# Fitting a nanobody to a bacterial Trm112 family protein

How do you grip a greasy patch bordered by charge? The site on this bacterial Trm112 family protein mixes leucines and isoleucines with glutamates and an arginine, across short helices and loops. A binder has to cover the hydrocarbon without stranding polar groups away from water.

No binding was measured: every structure and outcome here is a computer prediction.

Target sequence: MSGLNPELLEILVCPDTRRSLKLADASLVERVNQFIRSGKVTNRGGQKVTEPVDGGLTPEGSGPQLFYPIREEIPVLLVEEGISLESLKD

Starting nanobody: QVQLVESGGGLVQAGGSLRLSCTASGYTSNILIYAWYRQAPGKERELVAAINEYGRTIYADSVKGRFTISRDNTKNTVSLQMDSLKPEDTAVYYCNAVDLSTRERRLLEFWGQGTQVTVSS

Numbering runs sequentially along each chain, without an antibody scheme. Each candidate edits the nanobody and is compared with the parent sequence, the best design so far.

## Candidate 1

Relative to the parent sequence, Asn52→Phe/Glu109→Ser is predicted to weaken the association greatly. In the parent, CDR2's Asn52 lies against target Ile11 and hydrogen-bonds to its backbone, while CDR3's Glu109 touches target Leu4. Phenylalanine cannot make that bond, a plausible cost, but the candidate has no reliable docking arrangement and either edit could be responsible.

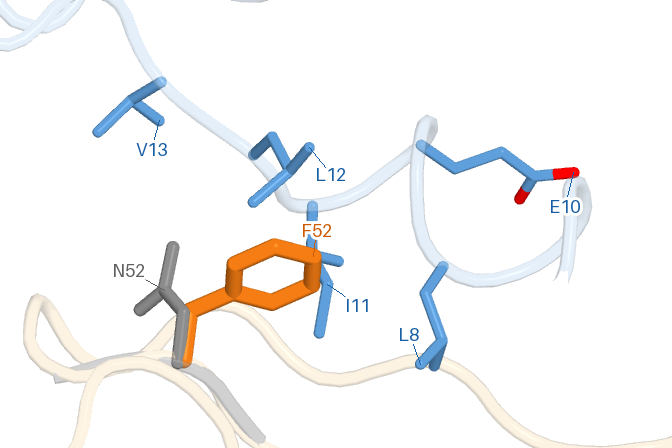
Asn52→Phe laid onto the parent's pose near target Glu10, Ile11 and Leu12, with the old side chain gray, the new one orange and target residues blue. Here and below, any dashes link polar atoms that lie close in one sampled model; the text follows the consensus of the predictions, so the two can differ.

## Candidate 2

Tyr54→Met versus the parent is a tie in predicted binding. This CDR2 tyrosine touches target Val13 and Arg18 and hydrogen-bonds to the latter. Methionine keeps only the Arg18 packing, suggesting that the ring and hydroxyl are dispensable.

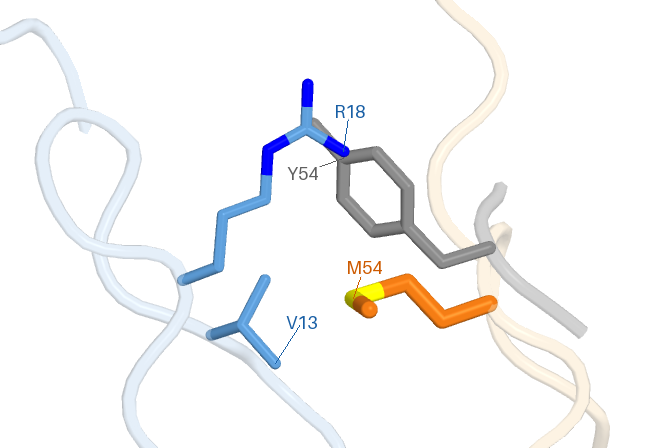
Tyr54→Met beside target Val13 and Arg18.

## Candidate 3

For Ile33→Gln/Leu107→Val, the computed verdict is strongly detrimental. CDR1's Ile33 nestles among target Leu8, Ile11 and Leu12, and CDR3's Leu107 rests on target Pro75. The candidate cannot be placed with confidence. An amide seems ill suited to that oily cluster, though the shorter valine may also matter.

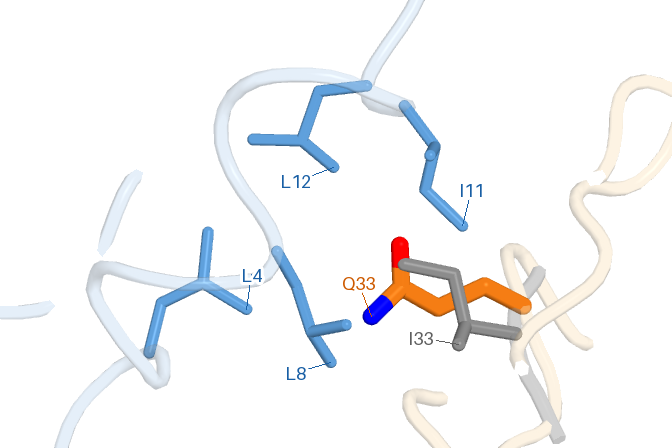
Ile33→Gln near target Leu4, Leu8, Ile11 and Leu12.

## Candidate 4

With Ile33→Asn/Glu109→Asp, interaction is expected to be heavily disfavoured, and the docking is again uncertain. Aspartate shortens the side chain that meets target Leu4, while asparagine replaces the hydrocarbon facing target Leu8, Ile11 and Leu12. A polar position 33 is the common thread with the previous candidate, though neither isolates it.

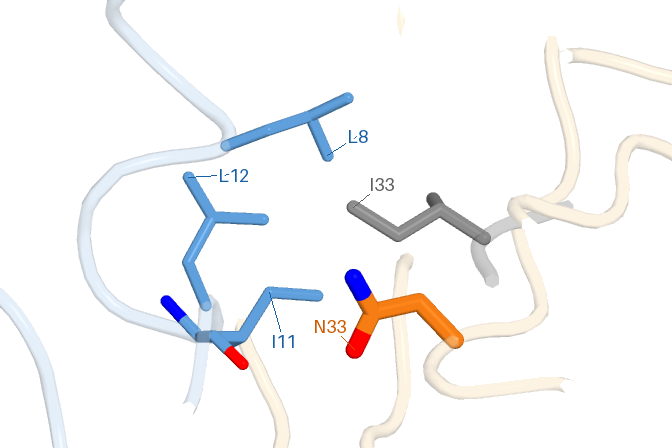
Ile33→Asn near target Leu8, Ile11 and Leu12.

## Candidate 5

Ile33→Gln/Ala50→Thr/Arg56→His/Val98→Met sharply weakens the modelled association. In the parent, CDR2's Ala50 grazes target Leu8 and Ile11, and CDR3's Val98 meets target Leu4. CDR2's Arg56 touches target Ile11 and hydrogen-bonds to Ser20 and the Glu10 backbone. No dependable pose emerges to separate these edits, but glutamine at 33 is again a suspect.

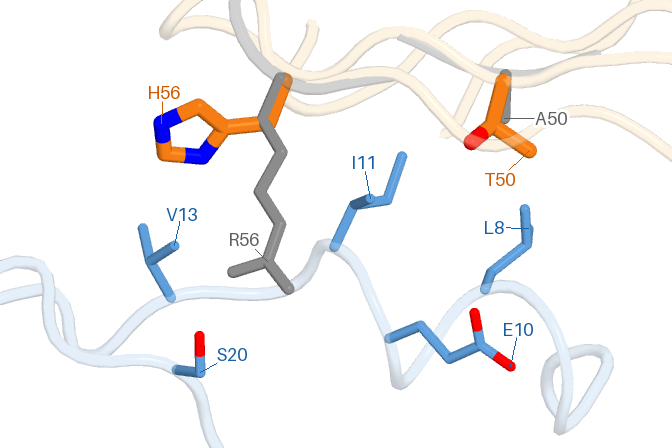
Arg56→His and Ala50→Thr laid onto the parent's pose near target Leu8, Glu10, Ile11 and Ser20.

## Candidate 6

Tyr54→Arg/Thr102→Tyr comes out about level with the parent in predicted binding. Arg54 gives up target Val13 but lies along Arg18 and hydrogen-bonds to its backbone. In CDR3, Tyr102 settles against target Leu78, which threonine only brushes. Extra contact brings no net gain here, although the edits could offset each other.

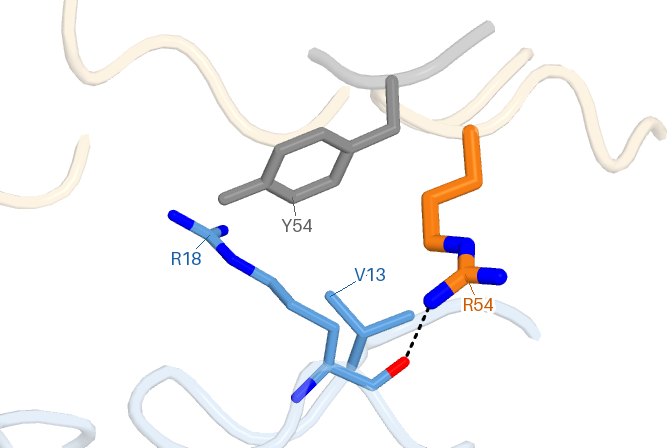
Tyr54→Arg beside target Val13 and Arg18.

## Candidate 7

The computed effect of Ala50→Val is inconsequential. Valine presses on target Leu8 and Ile11 more fully than alanine, but the pose shifts. Nanobody Ile58 gains target Glu10, and nanobody Arg105 gains a salt bridge to target Glu51 while approaching the like-charged Arg71. Meanwhile Ile33 loses target Leu8 and Leu12, and Leu100 loses target Leu78. The added bulk appears simply to trade contacts.

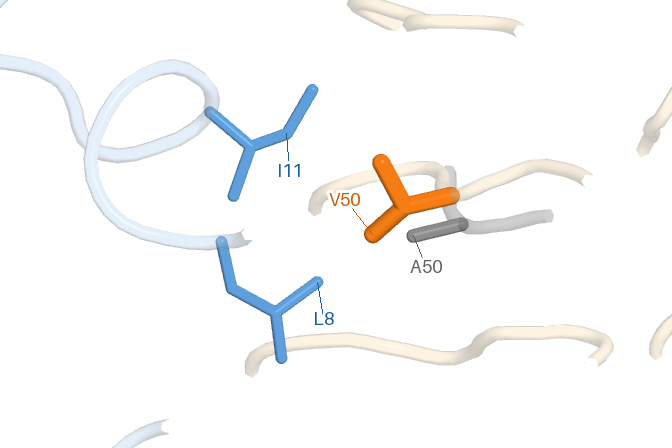
Ala50→Val beside target Leu8 and Ile11.

## Candidate 8

With Leu100→Asn, interaction is expected to be favoured, and this becomes the parent sequence. The CDR3 leucine leans on target Leu78, whereas asparagine sits against Leu77 and hydrogen-bonds to its backbone. Nanobody Arg105 takes over Leu78, and Leu107 gains both contact with target Leu77 and a backbone-to-backbone hydrogen bond with Pro75.

Even a leucine-rich loop has a polar backbone. Satisfying it probably helps align CDR3 along the target.

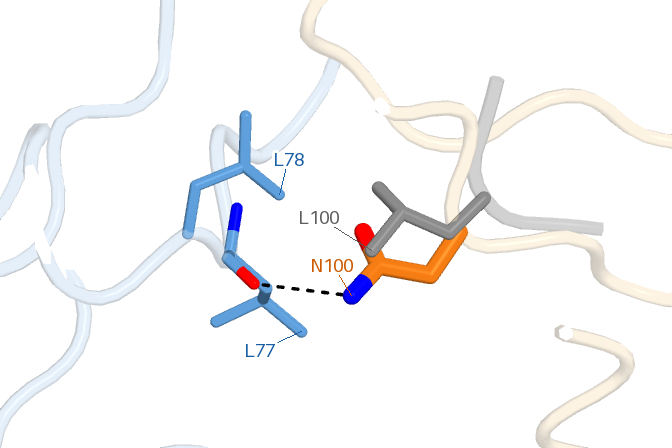
Leu100→Asn beside target Leu77 and Leu78.

## Candidate 9

Relative to the new parent, Arg56→Ser/Leu108→Val strengthens the predicted association, and both edits carry forward. Position 56 surrenders its hydrogen bond to target Ser20, leaving serine just skimming Ile11. Position 108, in CDR3, makes no lasting target contact either way. The contacts do not explain this gain.

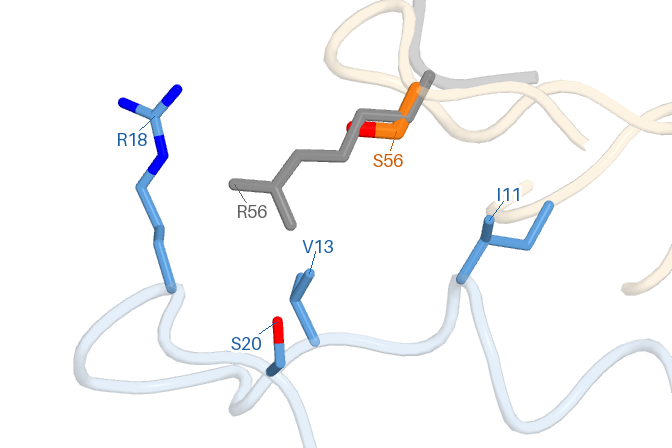
Arg56→Ser near target Ile11, Val13, Arg18 and Ser20.

## Candidate 10

Leu32→Phe/Val98→Phe versus the parent gives the advantage in modelled binding to the parent. CDR1's Leu32 only grazes target Leu12 and Leu77, while Phe32 engages both and Val13. Phe98 extends from target Leu4 to Leu8. However, nanobody Ile33 loses target Leu8 and Leu12, and Asn100 loses its packing against Leu77. The rings may crowd out better-fitting neighbours.

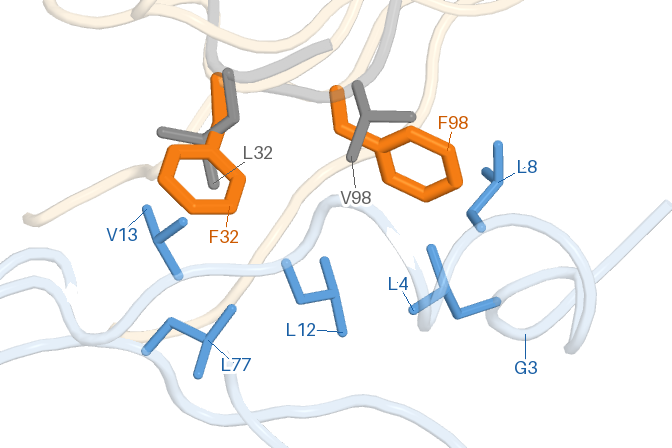
Val98→Phe and Leu32→Phe near target Leu4, Leu8, Leu12, Val13 and Leu77.

## Candidate 11

Leu107→Lys is computed to be severely detrimental. Leucine covers target Pro75 and Leu77 and pairs its backbone with Pro75, but lysine holds no stable contact. Nanobody Arg106 loses target Ile74, which Val108 picks up, and Ile58 loses target Glu10.

Lysine has the same backbone atoms, so the missing hydrogen bond is instructive: leucine's nonpolar side chain probably holds the main chain in position.

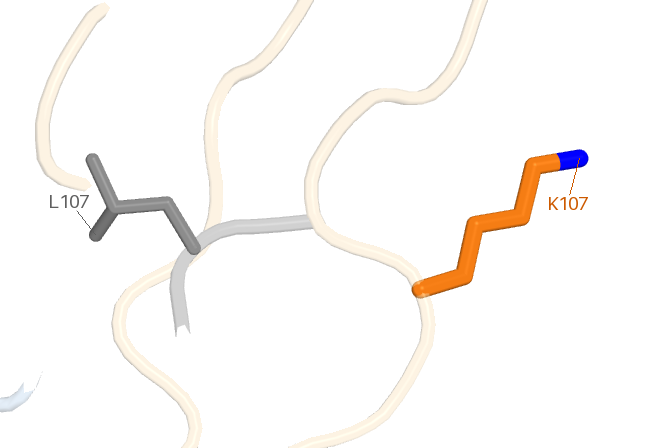
Leu107→Lys, with the old binder laid onto the new pose and no target residue close enough to draw.

## Candidate 12

With Tyr54→Ser/Ser56→Ala/Ser101→Phe/Thr102→Ile, interaction is expected to be strongly disfavoured. Ser54 loses target Val13 and scarcely reaches Arg18, while Ala56 skims Ile11 as serine does. In CDR3, Phe101 drops serine's faint contact with target Leu78, and Ile102 firms up its own. Packing of nanobody Ile58 against target Glu10, and of Asn100 against Leu77, disappears.

Since methionine and arginine are tolerated at 54, length may matter there, but this combination cannot establish it.

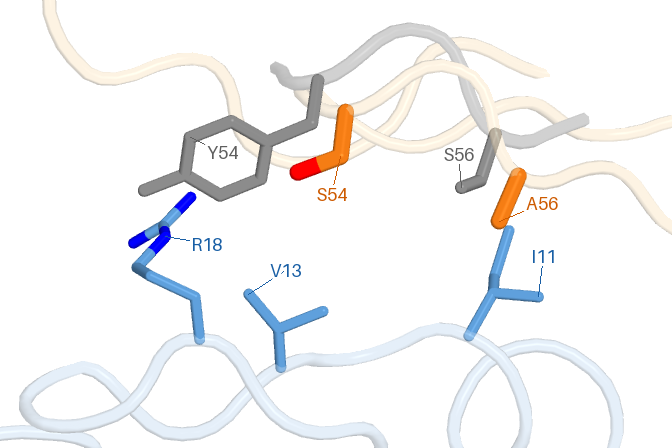
Tyr54→Ser and Ser56→Ala near target Ile11, Val13 and Arg18.

## Candidate 13

Arg105→Lys leaves the predicted association essentially unchanged. Both CDR3 side chains lie across target Leu78 and form a salt bridge with Glu81. A long stem with a positive tip seems sufficient.

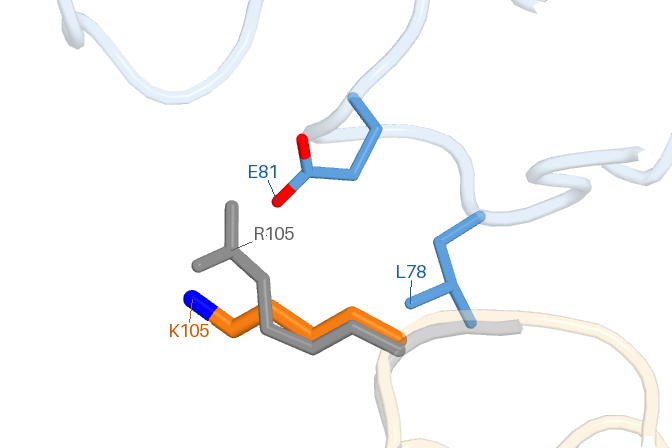
Arg105→Lys beside target Leu78 and Glu81.

## Candidate 14

Against Leu32→Val/Ile51→Val/Asn100→Thr/Leu107→Phe, the parent has a large advantage in modelled binding. Val32 loses its light touch on the target, while CDR2's position 51 still grazes target Ile11. Thr100 only brushes target Leu12 and Leu77, without asparagine's hydrogen bond. Phe107 meets target Gly3, Leu4, Ile74 and Pro75, but loses Leu77 and the backbone pairing. The lost hydrogen bonds are a likely cost, though no edit is isolated.

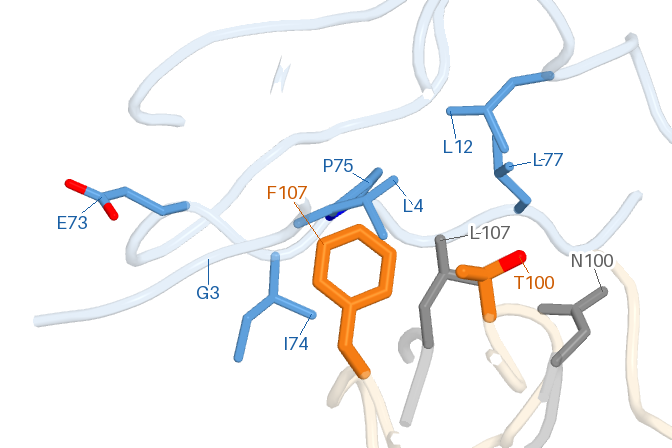
Leu107→Phe and Asn100→Thr near target Leu4, Leu12, Ile74, Pro75 and Leu77.

## Candidate 15

Ser101→Asp proves inconsequential in the prediction. Serine's slight contact with target Leu78 vanishes, as does nanobody Asn100's packing against target Leu77. Position 101 appears peripheral, and that packing loss alone need not be costly.

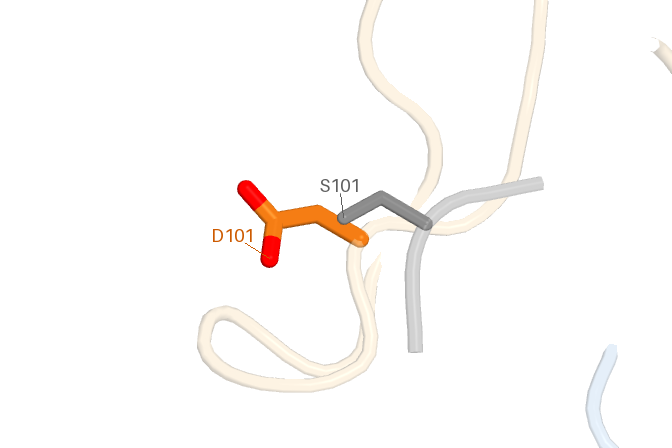
Ser101→Asp, with no target residue close enough to draw.

## Candidate 16

With Ala50→Gln/Thr57→Ser, interaction is expected to be disfavoured. Gln50 presses on target Ile11, which CDR2's position 57 grazes before and after. Nanobody Val98 gains target Met1, but framework Tyr37 loses its hydrogen bond to target Asn5, and both framework Leu47 and CDR2's Ile58 lose target Leu8. The longer, polar glutamine may disturb the seating of this helix.

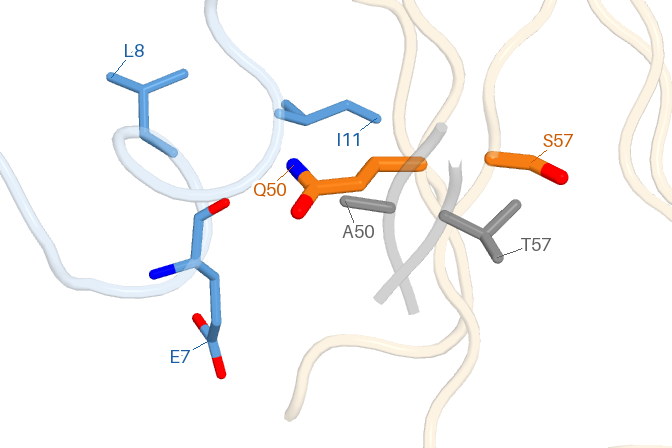
Ala50→Gln and Thr57→Ser near target Glu7, Leu8 and Ile11.

## Candidate 17

Relative to the parent, Ile33→Leu/Ile58→Trp weakens the predicted association. Leu33 retains target Leu8, Ile11 and Leu12. Trp58 keeps target Glu10, hydrogen-bonds to it and adds Glu7, but abandons Leu8 and Ile11. Nanobody Tyr37 loses its bond to target Asn5, Leu47 loses Glu7, and Asn100 loses its Leu77 packing. An exposed hydrogen bond may be poor compensation for these losses.

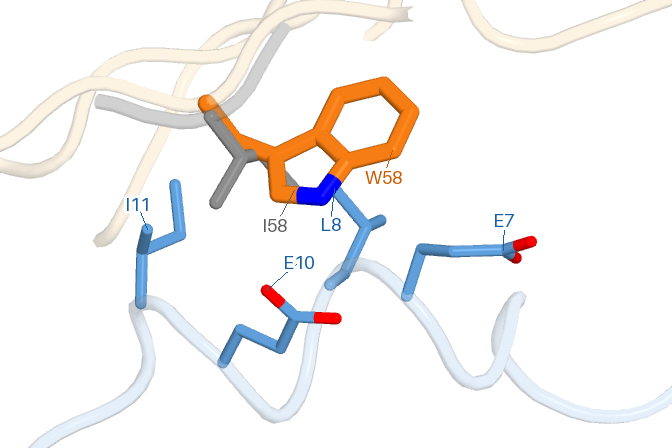
Ile58→Trp near target Glu7, Leu8, Glu10 and Ile11.

## Candidate 18

Ile58→Leu/Asn100→Leu trails far behind the parent in modelled binding. Leu58 only skims target Glu7, Glu10 and Ile11, where isoleucine fits against Leu8, Glu10 and Ile11. Leu100 touches target Leu77 and Leu78 but cannot supply the side-chain hydrogen bond. Reversing candidate 8 probably accounts for part of the drop, and the changed branching at 58 may add to it.

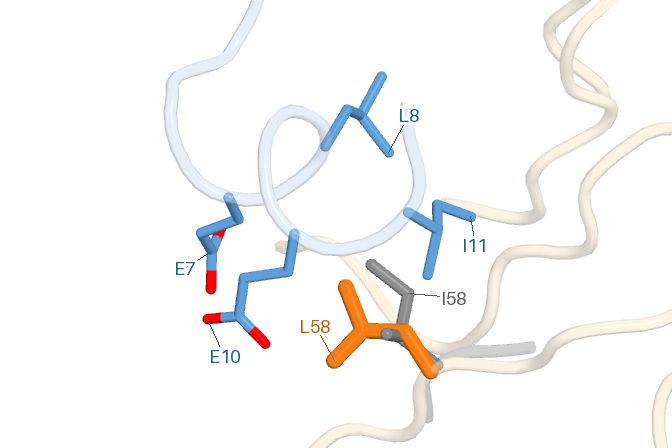
Ile58→Leu near target Glu7, Leu8, Glu10 and Ile11.

## Candidate 19

For Leu32→Ile/Asp99→Gln/Thr102→Arg/Glu109→Gln, the computed verdict is beneficial, and all these edits are kept. Position 32 still grazes target Leu12 and Leu77, and CDR3's position 99 still has no persistent contact. Arg102 turns a faint touch on target Leu78 into firm packing and adds a salt bridge to Glu80. Gln109 eases off target Leu4, brushing it along with Ser2 and Gly3.

The salt bridge may help, as may removing negative charges from a loop near acidic target residues, but their contributions cannot be separated.

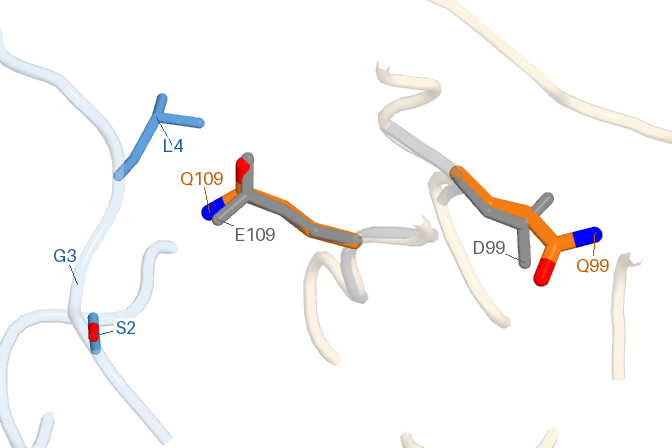
Glu109→Gln and Asp99→Gln, with target Ser2, Gly3 and Leu4.

## What this target wants

Candidate 19 is the best design overall, with a confidently modelled interface and far better predicted binding than the start. It carries Leu32→Ile/Arg56→Ser/Asp99→Gln/Leu100→Asn/Thr102→Arg/Leu108→Val/Glu109→Gln.

Final nanobody: QVQLVESGGGLVQAGGSLRLSCTASGYTSNIIIYAWYRQAPGKERELVAAINEYGSTIYADSVKGRFTISRDNTKNTVSLQMDSLKPEDTAVYYCNAVQNSRRERRLVQFWGQGTQVTVSS

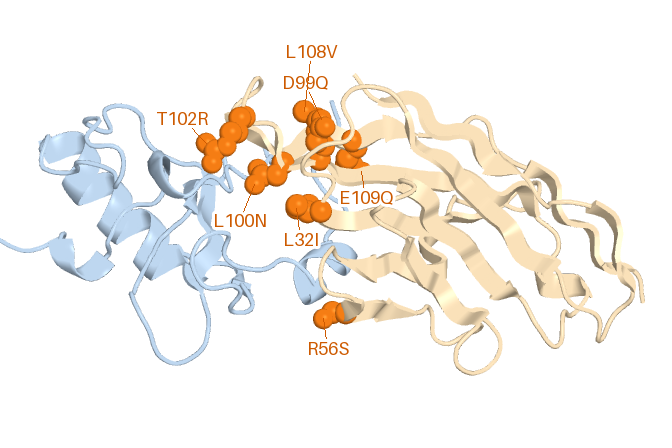
The final complex, with the target pale blue, the binder pale orange and side chains that differ from the start as orange spheres.

The predictions favour compact aliphatic side chains over the target's Leu4, Leu8, Ile11 and Leu12, supplied by nanobody Ile33, Leu47, Ile58 and Val98, with a small residue at 50. Nanobody Tyr37 and Asn52 add hydrogen bonds to target Asn5 and the Ile11 backbone. Position 54 accepts several long side chains against target Arg18.

In CDR3, they favour Asn100 bonding to the target's Leu77 backbone and Leu107 covering Pro75 and Leu77, the positions best supported by single edits. Nanobody Arg106 rests on target Ile74, while long, positive side chains at 102 and 105 cross target Leu78 to reach Glu80 and Glu81.

The predictions argue against lysine at 107 and against giving up Asn100's hydrogen bond. More tentatively, because the edits come in groups, they discourage polar residues at 33, replacing Asn52, and bulky side chains at 32, 50, 58 or 98 that gain contacts at their neighbours' expense.